Side chains at the interface of a minibinder and a bacterial synthase

The target is a bacterial enzyme, 6-carboxy-5,6,7,8-tetrahydropterin synthase. The site is made mostly of strands and loops, and a 94-residue minibinder meets it with three strands and a helix.

Target sequence: MFDISVEGTFSAAHQVKGYPGDCADIHGHTYRISIKVRTNNLNKLGMAMDFRRVKKELNKILKKLDHTTLNKLPFFKKHNATAEWVAVYIYNEMKKKIKAITSVTVWEGPDNTVTYYEA

Starting binder sequence: HHPTEREKRRNRRTHERVKEQIMLYNPEFRRRGFEVFVEDDEGEVVAVRVFRINFRRQTMHLIEQFELRYRDWGNDVDRMAREILRRVYRVMNR

Folding the sequences together gives this model.
């Protein structure tokens, strides 16, 4: 079995409601994302999976989030745009295309991460 | 006045083209420590937000926002993009 990781980034904003003195505030983050794929299949070159294909699918998903206010997206109308829910969203979207996905890690700042994986 | 659904579709296409032009400048914005968001709001306006980046914390905070109504600019992509850039650079050059 092999685990492979692919990374990407995007910048997005979200509104926080209920802040004293205001109806809502908006602030943003640069998100760093790592996804993990597990497989036991190797191609003729001895590579577990085509990183370019996995990266391409991840980038399609991240492009939908990049430079947007997340609260406008249907998923984030139901769920606060926390690092946890961002990880769930990316996992669910990636799973539709890459069945071998095992986890999504989202950096919240330089030192902290949230990893989502289906038990 | 509220746009029709046909007008909203035209306006969203205008937004996509305007955003595309502004995003050509994204590398320069980031080098100067800014992020610029260009979004459609209900098919009525292009909403623009300028953020100052905190690279160490990987956060950004809003320092300026404004809107351009599609009908006020006749859906003229080039004029709208030029006005957005003019205002963004004014903020960045403060």
């Amino acid at each position: 079995m092999f685990d492979i990781s692919v990374e990407g980034t995007f910048s997005a904003a979200h509104q926080v409601k209920g802040y004293p003195g205001d109806c809502a505030d908006i602030h943003g983050h640069t998100y760093r994302i790592s996804i993990k794929v597990r497989t036991n299949n190797l191609n003729k070159l001895g590579m577990a999976m085509d990183f370019r294909r996995v990266k391409k699918e991840l980038n399609k998903i991240l492009k939908k989030l990049d430079h947007t206010t997340l609260n406008k997206l249907p998923f984030f109308k139901k769920h606060n745009a926390t690092a946890e829910w961002v990880a769930v969203y990316i996992y669910n979207e990636m799973k539709k295309k890459i069945k071998a996905i095992t986890s999504v890690t989202v950096w919240e700042g330089p030192d902290n991460t949230v990893t989502y994986y289906e038990a | 006045h509220h746009p029709t659904e046909r007008e909203k579709r035209r306006n969203r296409r205008t937004h996509e083209r305007v955003k595309e032009q502004i995003m050509l400048y994204n590398p320069e914005f980031r080098r100067r420590g800014f992020e610029v968001f260009v979004e459609d709001d209900e098919g009525e306006v292009v909403a623009v937000r300028v953020f100052r980046i905190n690279f160490r914390r990987q956060t950004m905070h809003l320092i300026e926002q404004f809107e351009l109504r599609y009908r006020d600019w006749g859906n003229d992509v080039d004029r709208m993009a030029r006005e957005i850039l003019r205002r963004v650079y004014r903020v960045m050059n403060r």

On the target, the site takes in Ser11 to Ala13, Ile26 to Thr30, the loop from Asp66 to Thr69, the helical Lys72, and the loop residues Gly109 and Pro110. Every structure and binding outcome here comes from computation rather than experiment. Each variant is made from the best design so far, the incumbent, and its substitutions carry forward only if it takes the incumbent's place.

1. What is the expected effect of p.Glu39Asp, in the binder's first strand? It is expected to diminish binding greatly. Like glutamate, aspartate packs against target Thr68 and Thr69 and hydrogen-bonds to the side chain and backbone of Thr69. Binder Lys19 even gains a hydrogen bond to the backbone of target His67. These contacts do not explain the loss, though the shorter side chain may reach its partners with poorer geometry.

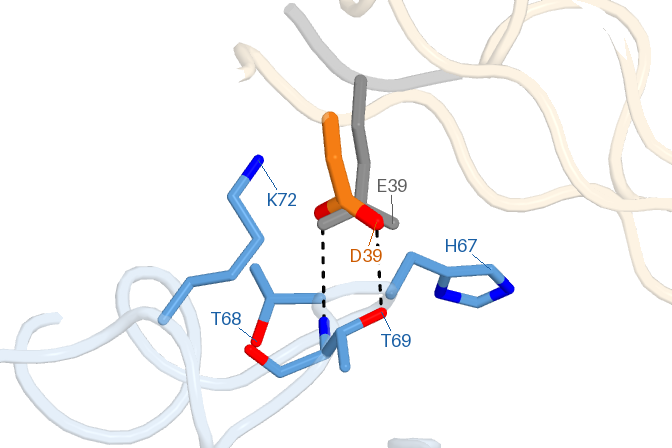
The p.Glu39Asp substitution, with the old side chain gray, the new one orange, and target His67, Thr68, Thr69 and Lys72 blue. Only one of the repeated predictions is pictured each time, with dashes for its possible hydrogen bonds; the discussion ignores those that don't recur across predictions.

2. What is the binding outcome of p.Arg57Lys, in a binder loop? No meaningful shift is predicted. Arginine only grazes target Gly109 and Pro110, and lysine keeps the positive charge while grazing Gly109 alone, so little seems to be at stake.

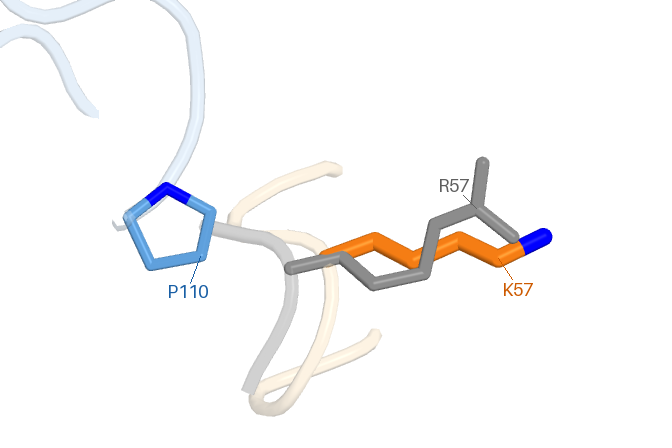
Binder p.Arg57Lys beside target Pro110.

3. Does p.Thr59Ser, in the third strand, leave binding better or worse? Better, by prediction, and this variant becomes the incumbent. Serine keeps the hydroxyl and drops a methyl group. Both residues make only faint contact with target Gly28 and His29, so the contacts leave the gain unexplained.

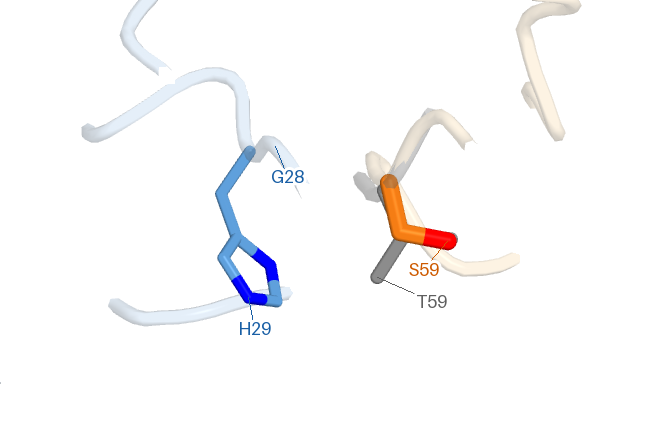
Binder p.Thr59Ser with target Gly28 and His29.

4. Would p.Glu39Asn outperform the incumbent? No, it is predicted to underperform. Asparagine hydrogen-bonds to the backbone of target His67, but gives up glutamate's packing against Thr68 and Thr69 and its hydrogen bonds to Thr69. The shorter, neutral amide appears to hold this loop less well.

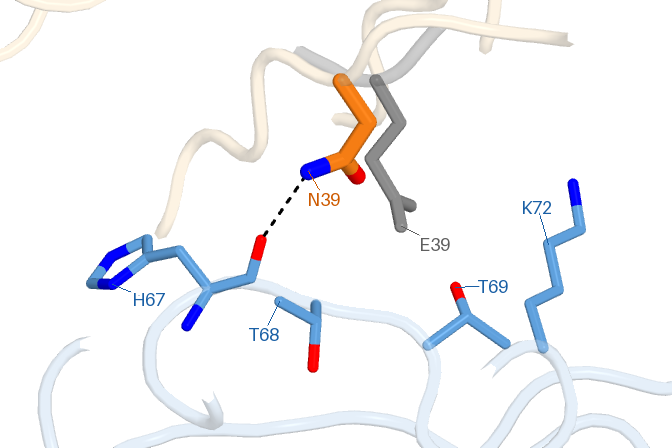
Binder p.Glu39Asn with target His67, Thr68, Thr69 and Lys72.

5. Does p.Glu35Phe, in the first strand, weaken or strengthen the binder's grip? It weakens the modelled grip sharply. Glutamate hydrogen-bonds to target His67, whereas phenylalanine simply rests against Ser11 and His67. Binder Arg49 also loses a hydrogen bond to target Thr69. A bulky nonpolar ring is probably a poor replacement for the histidine's polar partner.

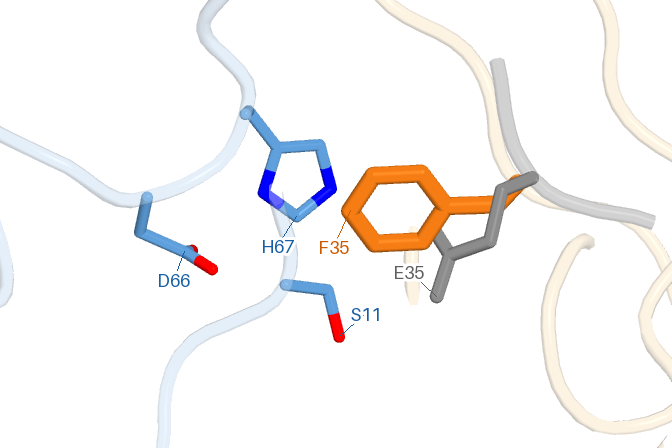
Binder p.Glu35Phe with target Ser11, Asp66 and His67.

6. What effect should we expect from p.Asn11His, in the binder's first helix? It is expected to have essentially none. Neither asparagine nor histidine keeps up any contact with the target, which likely explains the tolerance.

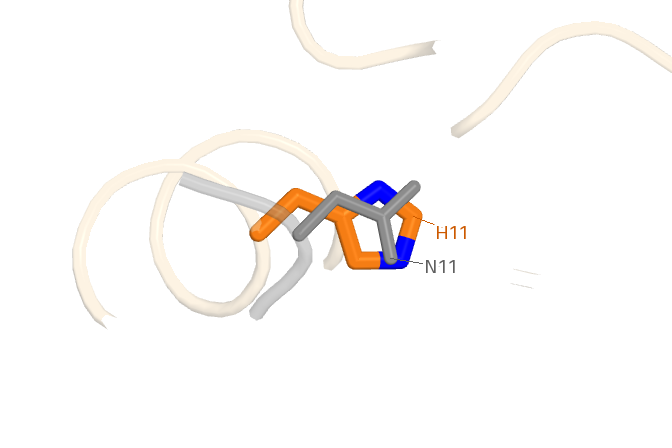
Binder p.Asn11His, with no target residue near enough to draw.

7. What is the outcome of p.Glu39Val/p.Asp41Asn, both in the first strand? A large reduction in predicted binding. Valine's side chain cannot hydrogen-bond to target Thr69, and it only brushes that residue and His67. Binder position 41 loses its charge while staying at the fringe of target Lys72, and binder Phe51 stops packing against target Ala13. The earlier variants make the loss of Glu39 a likely contributor, but the two substitutions are not separated here.

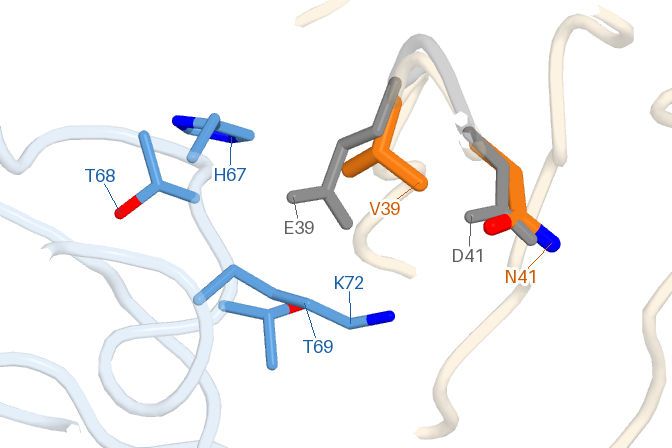
Binder p.Glu39Val/p.Asp41Asn with target His67, Thr68, Thr69 and Lys72.

8. Is binding better or worse with the loop substitution p.Arg56Lys? Neither, as computed binding looks about equal. Both side chains are long and positively charged, and both merely skim target Pro110.

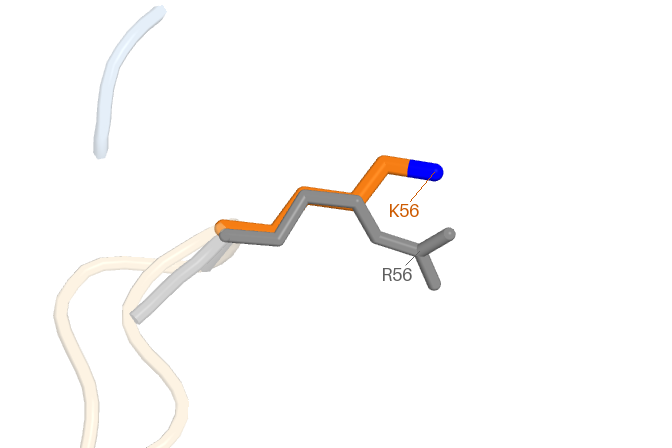
Binder p.Arg56Lys, with no target residue in drawing range.

9. Would p.Arg57Ile beat the incumbent? No, the two are predicted to tie. Isoleucine touches target Gly109 and Pro110 as lightly as arginine does, suggesting that charge matters little here. The hydrogen bond from binder Arg49 to target Thr69 disappears without evident cost.

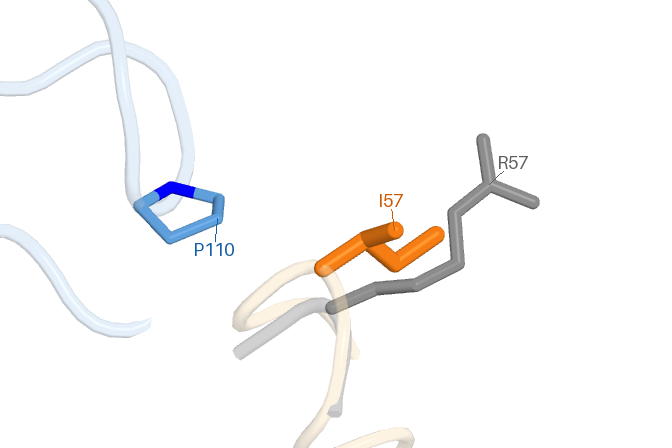
Binder p.Arg57Ile beside target Pro110.

10. Does p.Phe37Lys/p.Met60Thr, in the first and third strands, tighten or loosen the grip? It is predicted to loosen it severely. In the incumbent, Phe37 lies against target Ala12, Ala13, His67 and Thr68, while Met60 packs against Gly28 and His29 and pairs its backbone with that of Gly28. The variant cannot be placed reliably on the target, so its contacts are unknown. Trading hydrophobic side chains for charged and polar ones plausibly removes important packing, though neither substitution can be blamed alone.

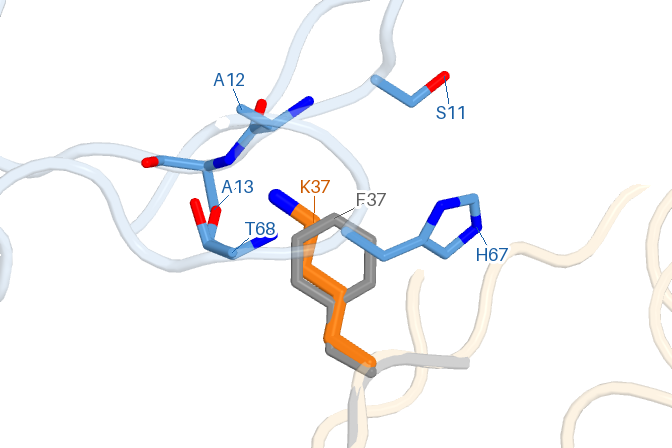
Binder p.Phe37Lys, with the variant laid onto the earlier design's pose, beside target Ser11, Ala12, Ala13, His67 and Thr68.

11. What is the expected effect of p.Arg57Trp/p.Gln58Leu, where the loop enters the third strand? Binding is expected to stay about the same. Tryptophan, despite its size, still only grazes target Gly109 and Pro110. Leucine preserves glutamine's packing against those residues and its backbone hydrogen bond with target Thr30, a bond that needs no side-chain amide. Binder Arg49 again loses its bond to target Thr69.

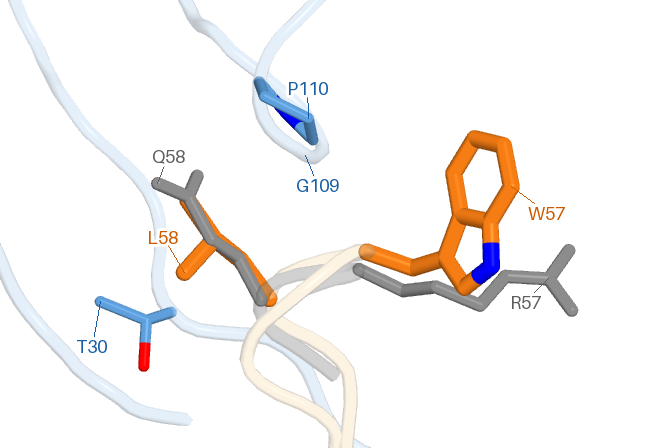
Binder p.Arg57Trp/p.Gln58Leu with target Thr30, Gly109 and Pro110.

12. How does binding fare with p.Met60Phe? An improvement is predicted, and the new incumbent carries Phe60 alongside Ser59. Phenylalanine keeps methionine's backbone bond with target Gly28 and its packing against Gly28 and His29, and also reaches Ser11 and Ala12. The broad, rigid ring probably covers these mostly small residues more fully. The gain comes even though binder Arg49 lets go of target Thr69.

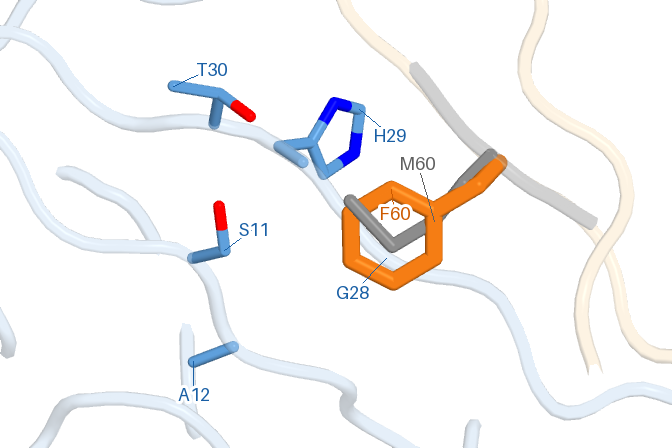
Binder p.Met60Phe with target Ser11, Ala12, Gly28, His29 and Thr30.

13. Does p.His15Ala/p.Phe37Ile, in the first helix and first strand, leave binding better or worse? Better, as modelled, and both substitutions enter the incumbent. Position 15 has no lasting target contact before or after. Isoleucine gives up phenylalanine's contact with target Ala12 but keeps Ala13, His67 and Thr68. Elsewhere, binder Lys19 now packs against target His67, and target Lys72 gains packing from binder Glu39 and a salt bridge with binder Asp41. A smaller hydrophobic residue may let the strand settle closer, but neither substitution is tested alone.

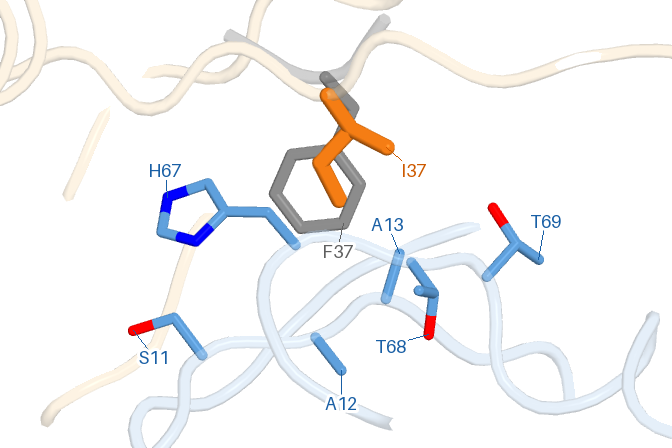
Binder p.Phe37Ile with target Ser11 to Ala13 and His67 to Thr69.

14. Would p.Arg56Phe outperform the incumbent? No, the prediction is a tie. The ring has the same marginal contact with target Pro110 as arginine. Binder Asn26 gains a hydrogen bond to target His67, with no apparent benefit.

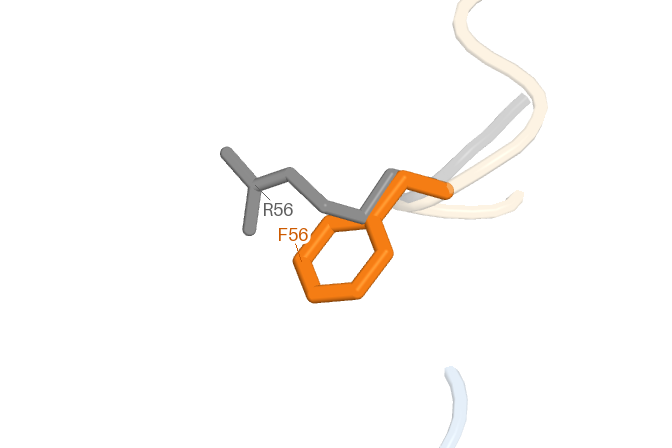
Binder p.Arg56Phe, with no target residue close enough to show.

15. Does p.Glu35Asn/p.Ile37Glu weaken or strengthen the grip? It weakens the predicted grip greatly. The incumbent's Glu35 hydrogen-bonds to target His67, and its Ile37 sits against Ala13, His67 and Thr68. No trustworthy bound arrangement emerges for the variant. Burying a charge at position 37 may be costly, as the variant containing Lys37 also suggests, but each case includes a second substitution.

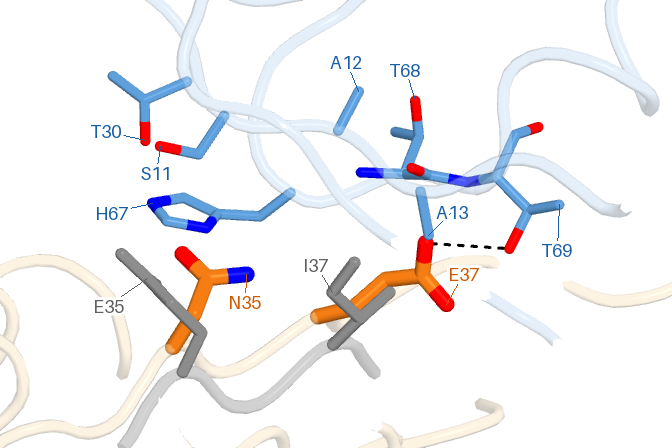
Binder p.Glu35Asn/p.Ile37Glu with target Ser11 to Ala13, Thr30 and His67 to Thr69.

16. What should we expect of p.Arg57Thr? It is expected to have no real effect on binding. Small, polar threonine skims target Gly109 and Pro110 just as arginine does, which fits a position at the edge of the interface.

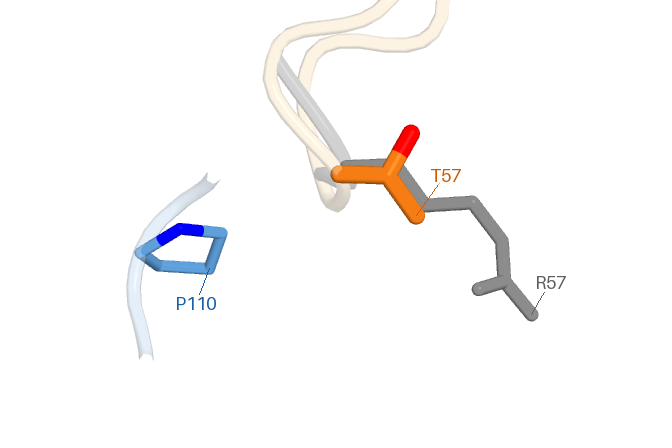
Binder p.Arg57Thr beside target Pro110.

The best design overall is variant 13, which differs from the start by p.His15Ala/p.Phe37Ile/p.Thr59Ser/p.Met60Phe. It is predicted to bind far better than the starting design, and its interface is modelled with confidence.

Final binder sequence: HHPTEREKRRNRRTAERVKEQIMLYNPEFRRRGFEVIVEDDEGEVVAVRVFRINFRRQSFHLIEQFELRYRDWGNDVDRMAREILRRVYRVMNR

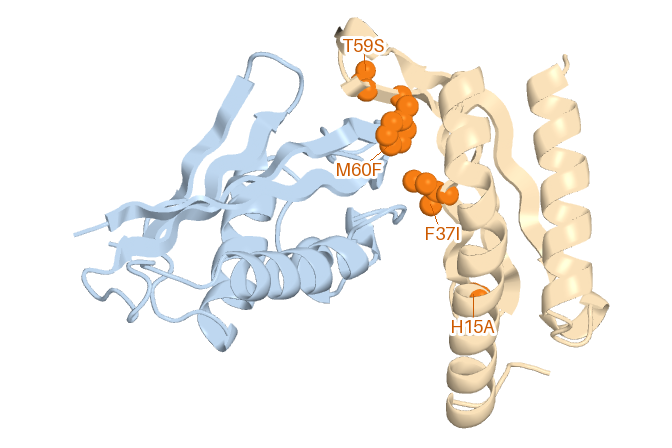
The whole final complex, with the target pale blue, the binder pale orange, and side chains that differ from the start as orange spheres.

What, then, does this target want from a binder? The predictions favor hydrophobic side chains over its Ser11 to Ala13 strand. Binder Phe60 spans that strand and target Gly28 and His29, and is preferred to methionine. Binder Ile37, favored in combination with Ala15, lies against target Ala13, His67 and Thr68. Further packing comes from untested binder positions: Phe51 against target Ala13 and His27, Arg49 and Leu62 against Ile26, and Met23 against His67. In the binder's third strand, positions 58 and 60 make backbone hydrogen bonds with target Thr30 and Gly28, and serine is preferred to threonine between them.

Around the target's Asp66 to Thr69 loop, the predictions favor long polar side chains, above all binder Glu35 for target His67 and binder Glu39 for target Thr69. In the final model, binder Glu39 and Asp41 also form salt bridges with target Lys72, and binder Lys19 hydrogen-bonds to the backbone of target Asp66 and His67.

The predictions argue against shortening Glu39, even with its charge kept, and against phenylalanine at position 35. Less certainly, because the evidence comes from paired substitutions, they also disfavor a charge at position 37. Binder positions 11, 56 and 57 tolerate every substitution tried, but none of those improves predicted binding.